The target is the TFIIS N-terminal domain of probable mediator of RNA polymerase II transcription subunit 26a, from Arabidopsis thaliana.

Target sequence: DEVMRIRDILSNKDDEKDSVLLESLRKLESMSMSVDILKDTEIGKAVNGLRRHSSDKISKLAKTLFAEWKRLVDQW

Starting minibinder sequence: SQEERDMAGESEGQKALARRKARQVIRELLRLLDRAEDADTRREKRAVRRDLRRAKRRRDRVVGRYQIPRRYIEIFQYLFDLIEQLL

Predicted complex (target, then binder):
Amino acid sequence: DEVMRIRDILSNKDDEKDSVLLESLRKLESMSMSVDILKDTEIGKAVNGLRRHSSDKISKLAKTLFAEWKRLVDQW
Amino acid sequence: SQEERDMAGESEGQKALARRKARQVIRELLRLLDRAEDADTRREKRAVRRDLRRAKRRRDRVVGRYQIPRRYIEIFQYLFDLIEQLL
């Protein structure tokens, strides 16, 4: 579904335009995430791969999402 | 019957204990994940790898001693994978 589609885009980060990566991250930010979705889709690994992206906008948003998702697991 | 209620109570207590032990493993893995994120040197990464090996042994003991629900086992693997990705 939508999370899986975004996971595939982010995993293909070397071949995707920065604007597409950023749009995908913003879409993830707007979604209602859960621990079940995180473990079932592996979206966290795809976002984790963007934490050191050369674009500050992309890396910062990836770090923000990753931190939020760690909080979800901690509070689960 | 009283015996049925006692057995049900014991089973619920065992499940609560298993969940508590599983959450202890999760919190240890979250602390390791934080350290992996902040590890900048080969020395720091080696220290995280050493502690991750200890956490894997602890996970094995917990899973072997308690009936850990599958959803927790899946979260353990997810967190191990994330930590390893950063190292």

Every structure here, and every rise, fall or standstill in binding, is a computational estimate rather than a measurement.

## Round 1: Position 34

Give me a call on D34->A in the binder: keep, cut, or indifferent? Indifferent; predicted binding is flat. D34, on the binder's second helix, forms a salt bridge with target K70, while alanine makes no lasting contact. The bridge may be dispensable because binder E37 pairs with the same lysine. The starting sequence remains the working design.

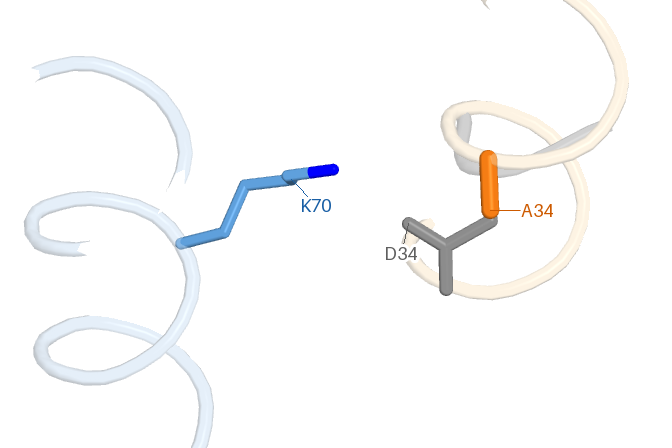
D34->A beside target K70, with the old side chain in gray, the new one in orange and the target residue in blue. Here and below, any dashes link polar atoms that lie close in one sampled model; the text follows the consensus of the predictions, so the two can differ.

## Round 2: Positions 72 and 81

Does Y72->K/D81->Q reduce binding to the target? Yes, it is predicted to, so the pair is dropped. Both sit on the binder's fourth helix. Lysine rests against target W76 as tyrosine did, and glutamine hydrogen-bonds to target K45, which aspartate only grazed. A charged chain may be a poorer partner for tryptophan than a ring is, but either substitution could be responsible.

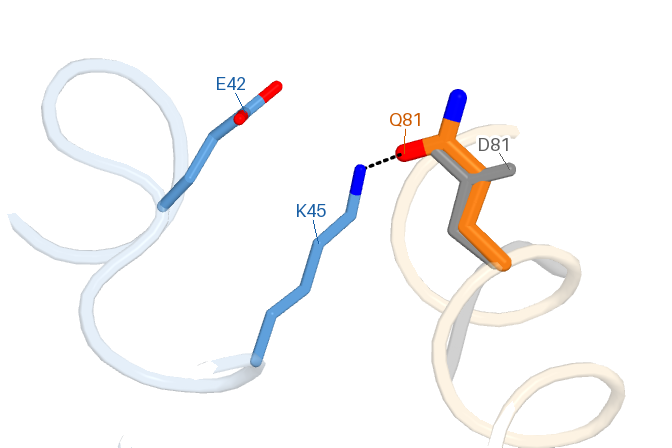
D81->Q with target E42 and K45.

## Round 3: Positions 30, 72 and 86

If you tried L30->W/Y72->L/L86->Y, what would you anticipate? The prediction is a decline, and the working design stands. On the second helix, L30 lies against target V73 and D74; tryptophan spreads to F66 and K70 as well and hydrogen-bonds to D74. Y86 adds hydrogen bonds to target N48. Meanwhile L72 hardly reaches target W76, and binder I26 loses it. That thinner cover on W76 may outweigh the additions, though the three effects cannot be separated.

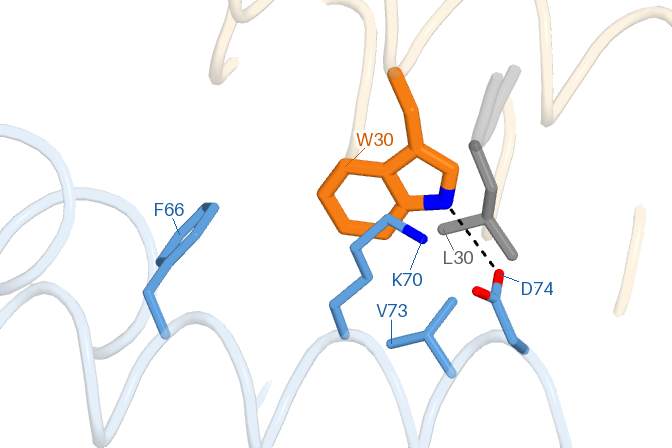
L30->W among target F66, K70, V73 and D74.

## Round 4: Position 86

What is your call on L86->N: keep, cut, or indifferent? Keep; predicted binding improves. Leucine, near the end of the fourth helix, simply leans on target N48. Asparagine hydrogen-bonds to both N48 and target R51, so a compact polar side chain probably suits this polar patch better than a hydrocarbon does. N86 enters the working design.

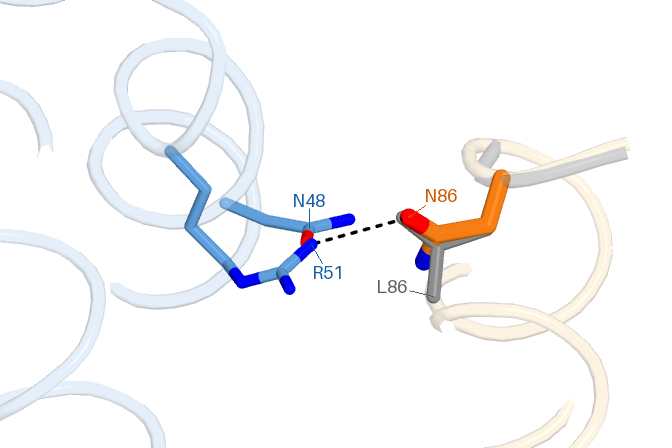
L86->N with target N48 and R51.

## Round 5: Positions 71 and 80

Does R71->Q/F80->I reduce binding? No, computed binding rises slightly, and both fourth-helix substitutions carry forward. Glutamine sits against target W76 just as arginine did, and neither residue at 80 holds a contact with the target. Nearby, binder L79 now meets target V73. The helix may settle a little differently, but the contacts do not say which substitution helps.

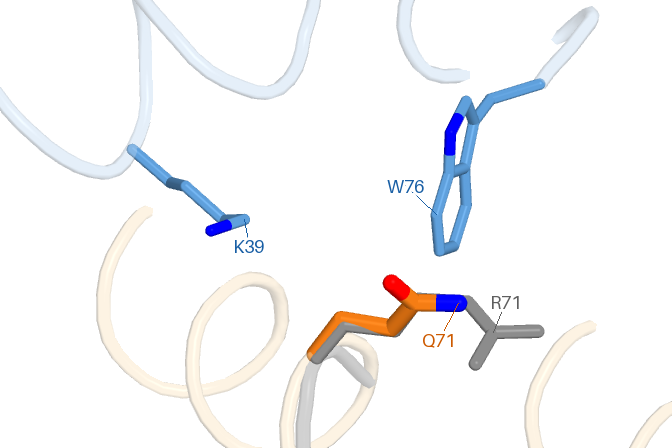
R71->Q with target K39 and W76.

## Round 6: Positions 33 and 37

Suppose you try L33->E/E37->D on the second helix: what happens? Essentially no change is predicted, and neither is adopted. L33 rests on target F66 and K70; glutamate keeps F66 and forms salt bridges with target R51 and K70. Shortening E37 to aspartate preserves its bridge to R51 and adds one to target R52, but gives up F66 and K70. The gains and losses appear to cancel.

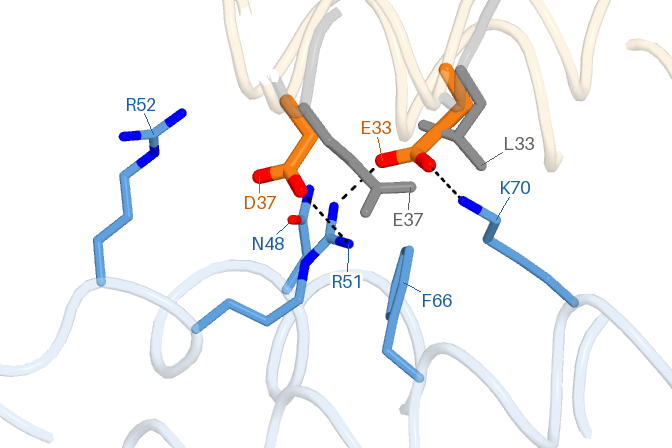
L33->E/E37->D among target N48, R51, R52, F66 and K70.

## Round 7: Positions 10, 23 and 75

Keep, cut, or indifferent on E10->L/R23->K/I75->V? Keep; modelled binding improves slightly, and all three join the working design. Loop position 10 has no stable target contact either way, and K23 retains arginine's hydrogen bond to the backbone of target W76. On the fourth helix, I75 touches target V35 and W76, whereas valine touches K39 and W76. Binder L30 also picks up target V73. The smaller side chain might let the helices seat better, although its effect is not isolated.

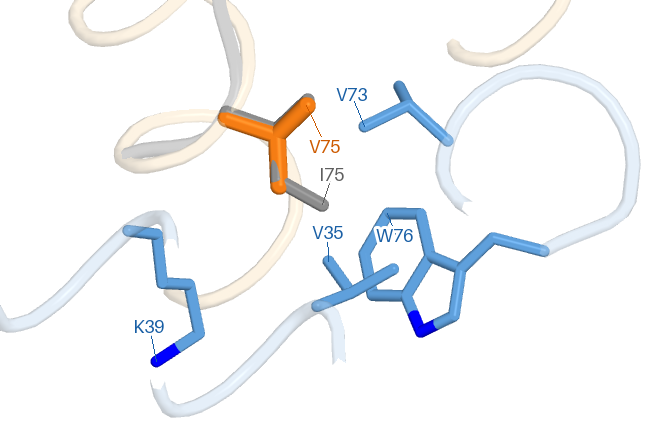
I75->V among target V35, K39, V73 and W76.

## Round 8: Positions 14, 71 and 75

Does Q14->E/Q71->R/V75->I weaken binding? Yes, predicted binding falls, so the set is discarded. Position 14 stays out of the interface. R71 adds a salt bridge to target D36, and I75 adds contact with target V35. Elsewhere, binder R27, L30 and L82 lose target D74, V73 and N48, respectively. Local gains can evidently come with losses across the interface.

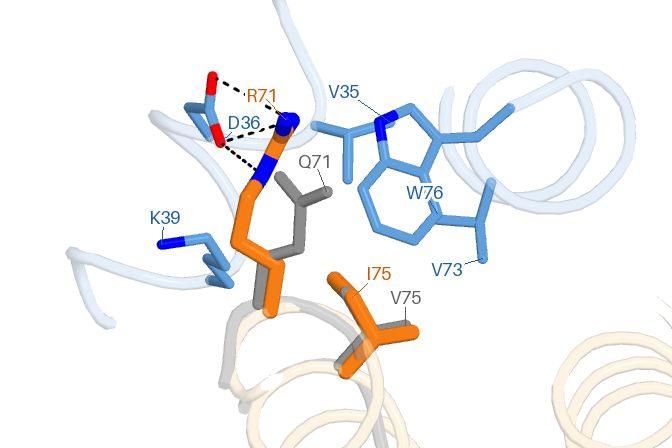
V75->I/Q71->R with target V35, D36, K39, V73 and W76.

## Round 9: Position 71

What would you expect from Q71->R alone? Essentially no change in computed binding, so Q71 stays. Both side chains lie against target W76. Binder R27 and L82 again lose target D74 and N48, and binder K23 loses its hydrogen bond, apparently at little cost. The previous decline therefore points toward Q14->E, V75->I or the combination.

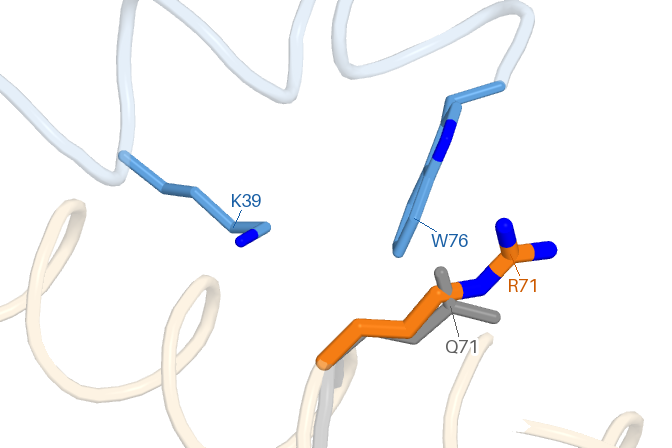
Q71->R beside target K39 and W76.

## Round 10: Positions 17, 77 and 81

Give me a call on L17->Q/Q77->N/D81->G: keep, cut, or indifferent? Indifferent; predicted binding is level, and the working design is unchanged. Positions 17 and 77 have no regular target partner, and 81 only brushes target K45 as either residue. Binder N86 loses its hydrogen bond to target N48, which suggests that this bond is not essential by itself.

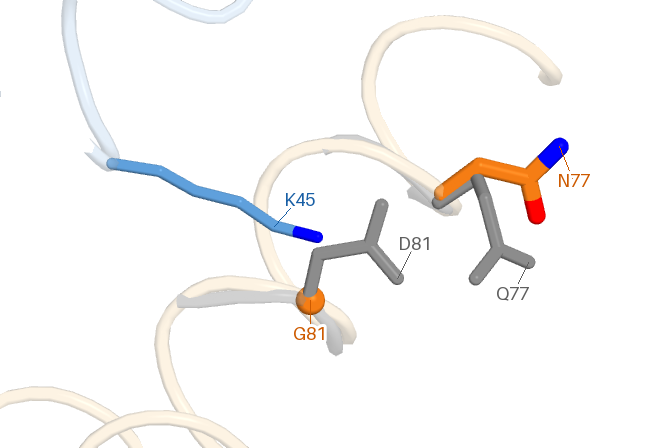
D81->G/Q77->N with target K45.

## Round 11: Position 79

Does L79->W reduce binding to the target? Yes, the predicted loss is large, and leucine stays. L79, on the fourth helix, nestles against target V73. Tryptophan touches V73 and target K70 too, but binder L30 loses V73 and binder E37 loses target F66. The bulky ring plausibly crowds the second helix out of position, and new hydrogen bonds from binder Y78 to the target backbone do not compensate.

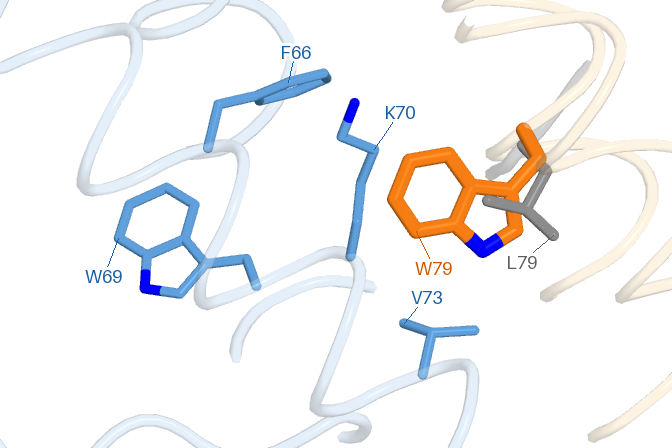
L79->W among target F66, W69, K70 and V73.

## Round 12: Positions 16, 17 and 71

If you tried A16->R/L17->Q/Q71->R, where would binding go? It is predicted to stay about the same, so none carries forward. Positions 16 and 17, on the second helix, do not engage the target before or after. R71 keeps target W76, reaches K39 and pairs with D36, while binder R27 loses target D74. One salt bridge may simply be traded for another.

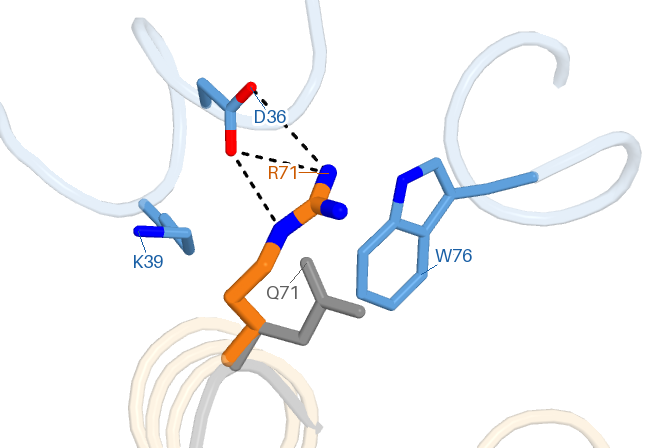
Q71->R with target D36, K39 and W76.

## Round 13: Position 74

Would you keep E74->Y, cut it, or be indifferent? Indifferent; modelled binding is flat, and E74 remains. This fourth-helix glutamate forms a salt bridge with target K39 but sits near the like charge of target D40. Tyrosine lies along K39 with no charge, so it probably removes an attraction and a repulsion together. Binder N86 also loses its bond to target R51 without evident net cost.

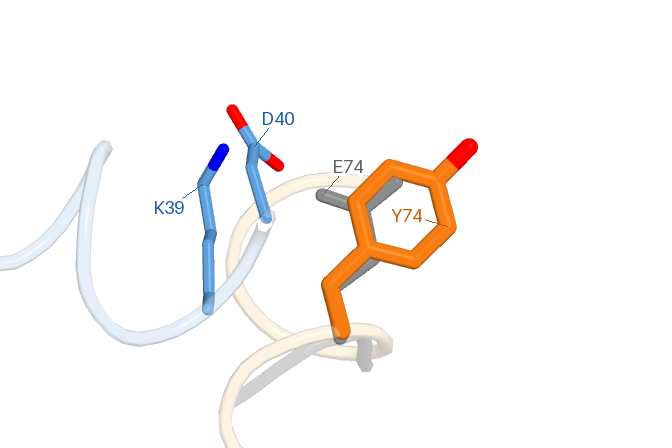
E74->Y beside target K39 and D40.

## Round 14: Positions 17, 71 and 81

Does L17->H/Q71->R/D81->G lower binding? No, predicted binding holds, and the working design stays as it is. Histidine at 17 finds no target partner, arginine takes over glutamine's contact with target W76, and glycine skims target K45 as aspartate did. So little changes at these sites that a neutral result makes sense.

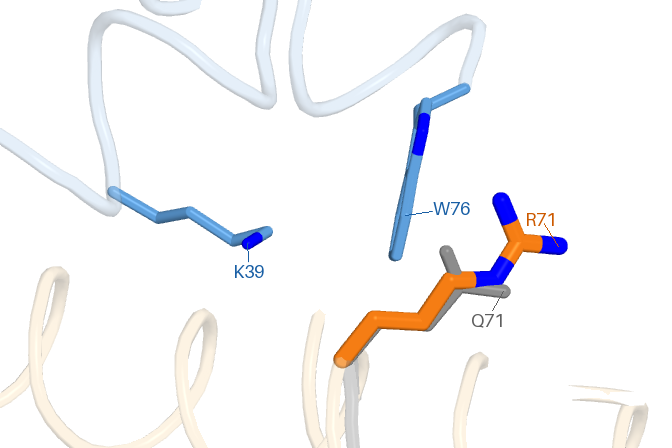
Q71->R next to target K39 and W76.

## Round 15: Position 74

What outcome would you anticipate for E74->D in the binder? Essentially no change is computed, so glutamate is retained. The shorter acid keeps both the salt bridge to target K39 and the unfavorable closeness to target D40. Taken with the tyrosine result, this suggests a position tolerant in both length and charge.

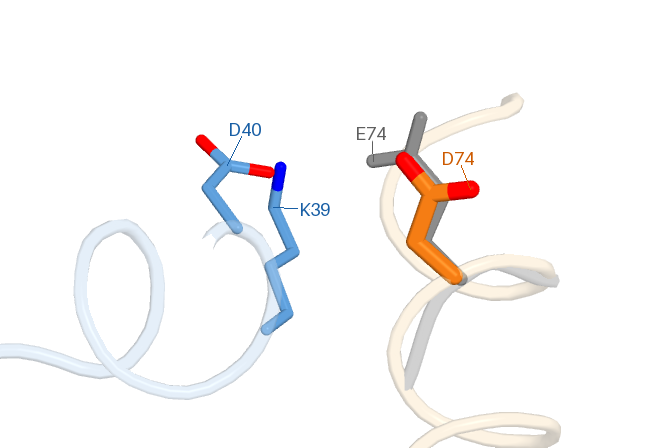
E74->D beside target K39 and D40.

## Round 16: Positions 17, 38 and 81

Your call on L17->Q/D38->E/D81->G: keep, cut, or indifferent? Indifferent; expected binding barely moves, and the set is left out. Binder positions 17 and 38 make no sustained target contact in either form, and 81 remains at the fringe of target K45. The bridge from binder R27 to target D74 disappears once more, further evidence that it contributes little.

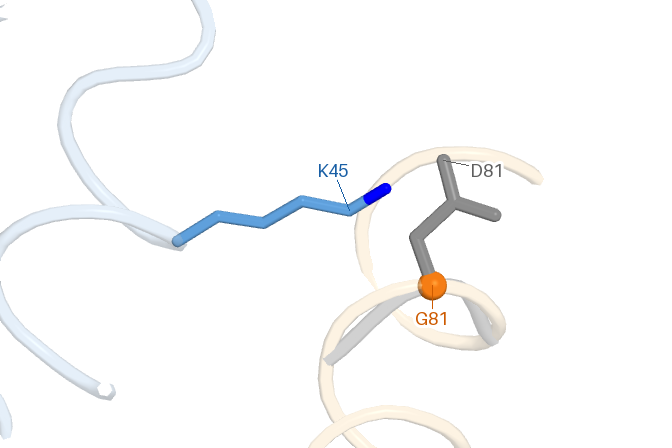
D81->G near target K45.

## Round 17: Positions 72 and 86

Does Y72->M/N86->D reduce binding? No, it holds in the prediction, and the working design is unchanged. Methionine replaces tyrosine against target W76, so a long nonpolar chain may serve as well as a ring. Aspartate keeps the hydrogen bond to target N48 and meets target R51 through a salt bridge, consistent with that patch preferring a compact polar partner.

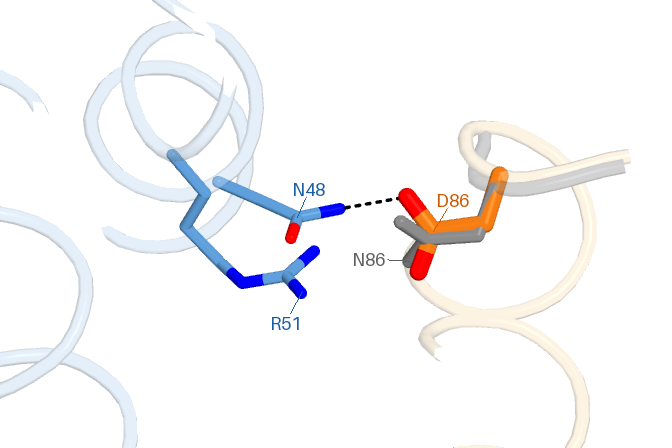
N86->D with target N48 and R51.

## What this target wants

The best design of the series is the working design from round 7. It carries E10->L/R23->K/R71->Q/I75->V/F80->I/L86->N and is predicted to bind far better than the start.

Final sequence: SQEERDMAGLSEGQKALARRKAKQVIRELLRLLDRAEDADTRREKRAVRRDLRRAKRRRDRVVGRYQIPRQYIEVFQYLIDLIEQNL

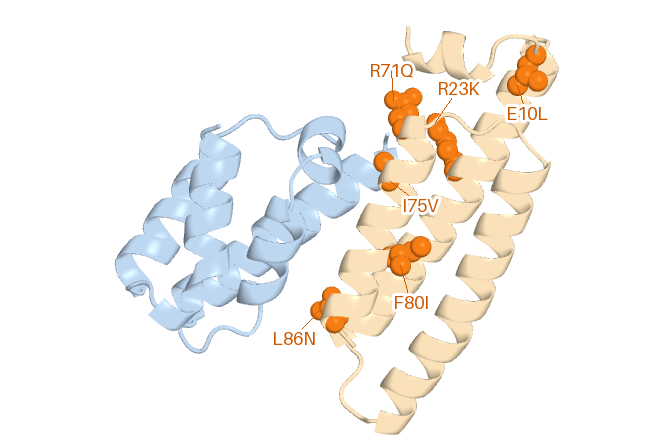
The final complex, with the target in pale blue, the binder in pale orange and the side chains that differ from the start as orange spheres.

The predictions favor two binder helices presenting a closely fitted nonpolar surface. Binder L30 and L79 cover target V73, L33 and L82 cover target F66, and Y78 lies on target L38 and K39. Target W76 is surrounded by binder I26, Q71, Y72 and V75. Tyrosine or possibly methionine suits 72, and valine may suit 75 better than isoleucine, though both lessons come from combined substitutions.

Around that surface, the predictions favor polar partners. The clearest gain is asparagine at 86, facing target N48 and R51, where aspartate also appears acceptable. Binder Q85 hydrogen-bonds to target N48 and the K45 backbone, and binder E37 pairs with target R51 and K70. The salt bridges from binder R27, D34 and E74 each look dispensable.

Above all, the predictions argue against the bulk of tryptophan at 79. They also counsel caution with lysine or leucine at 72, tryptophan at 30 and tyrosine at 86, each seen only within a losing combination. Every variant predicted to bind worse gains contacts somewhere, so judge a substitution by what happens across the whole interface.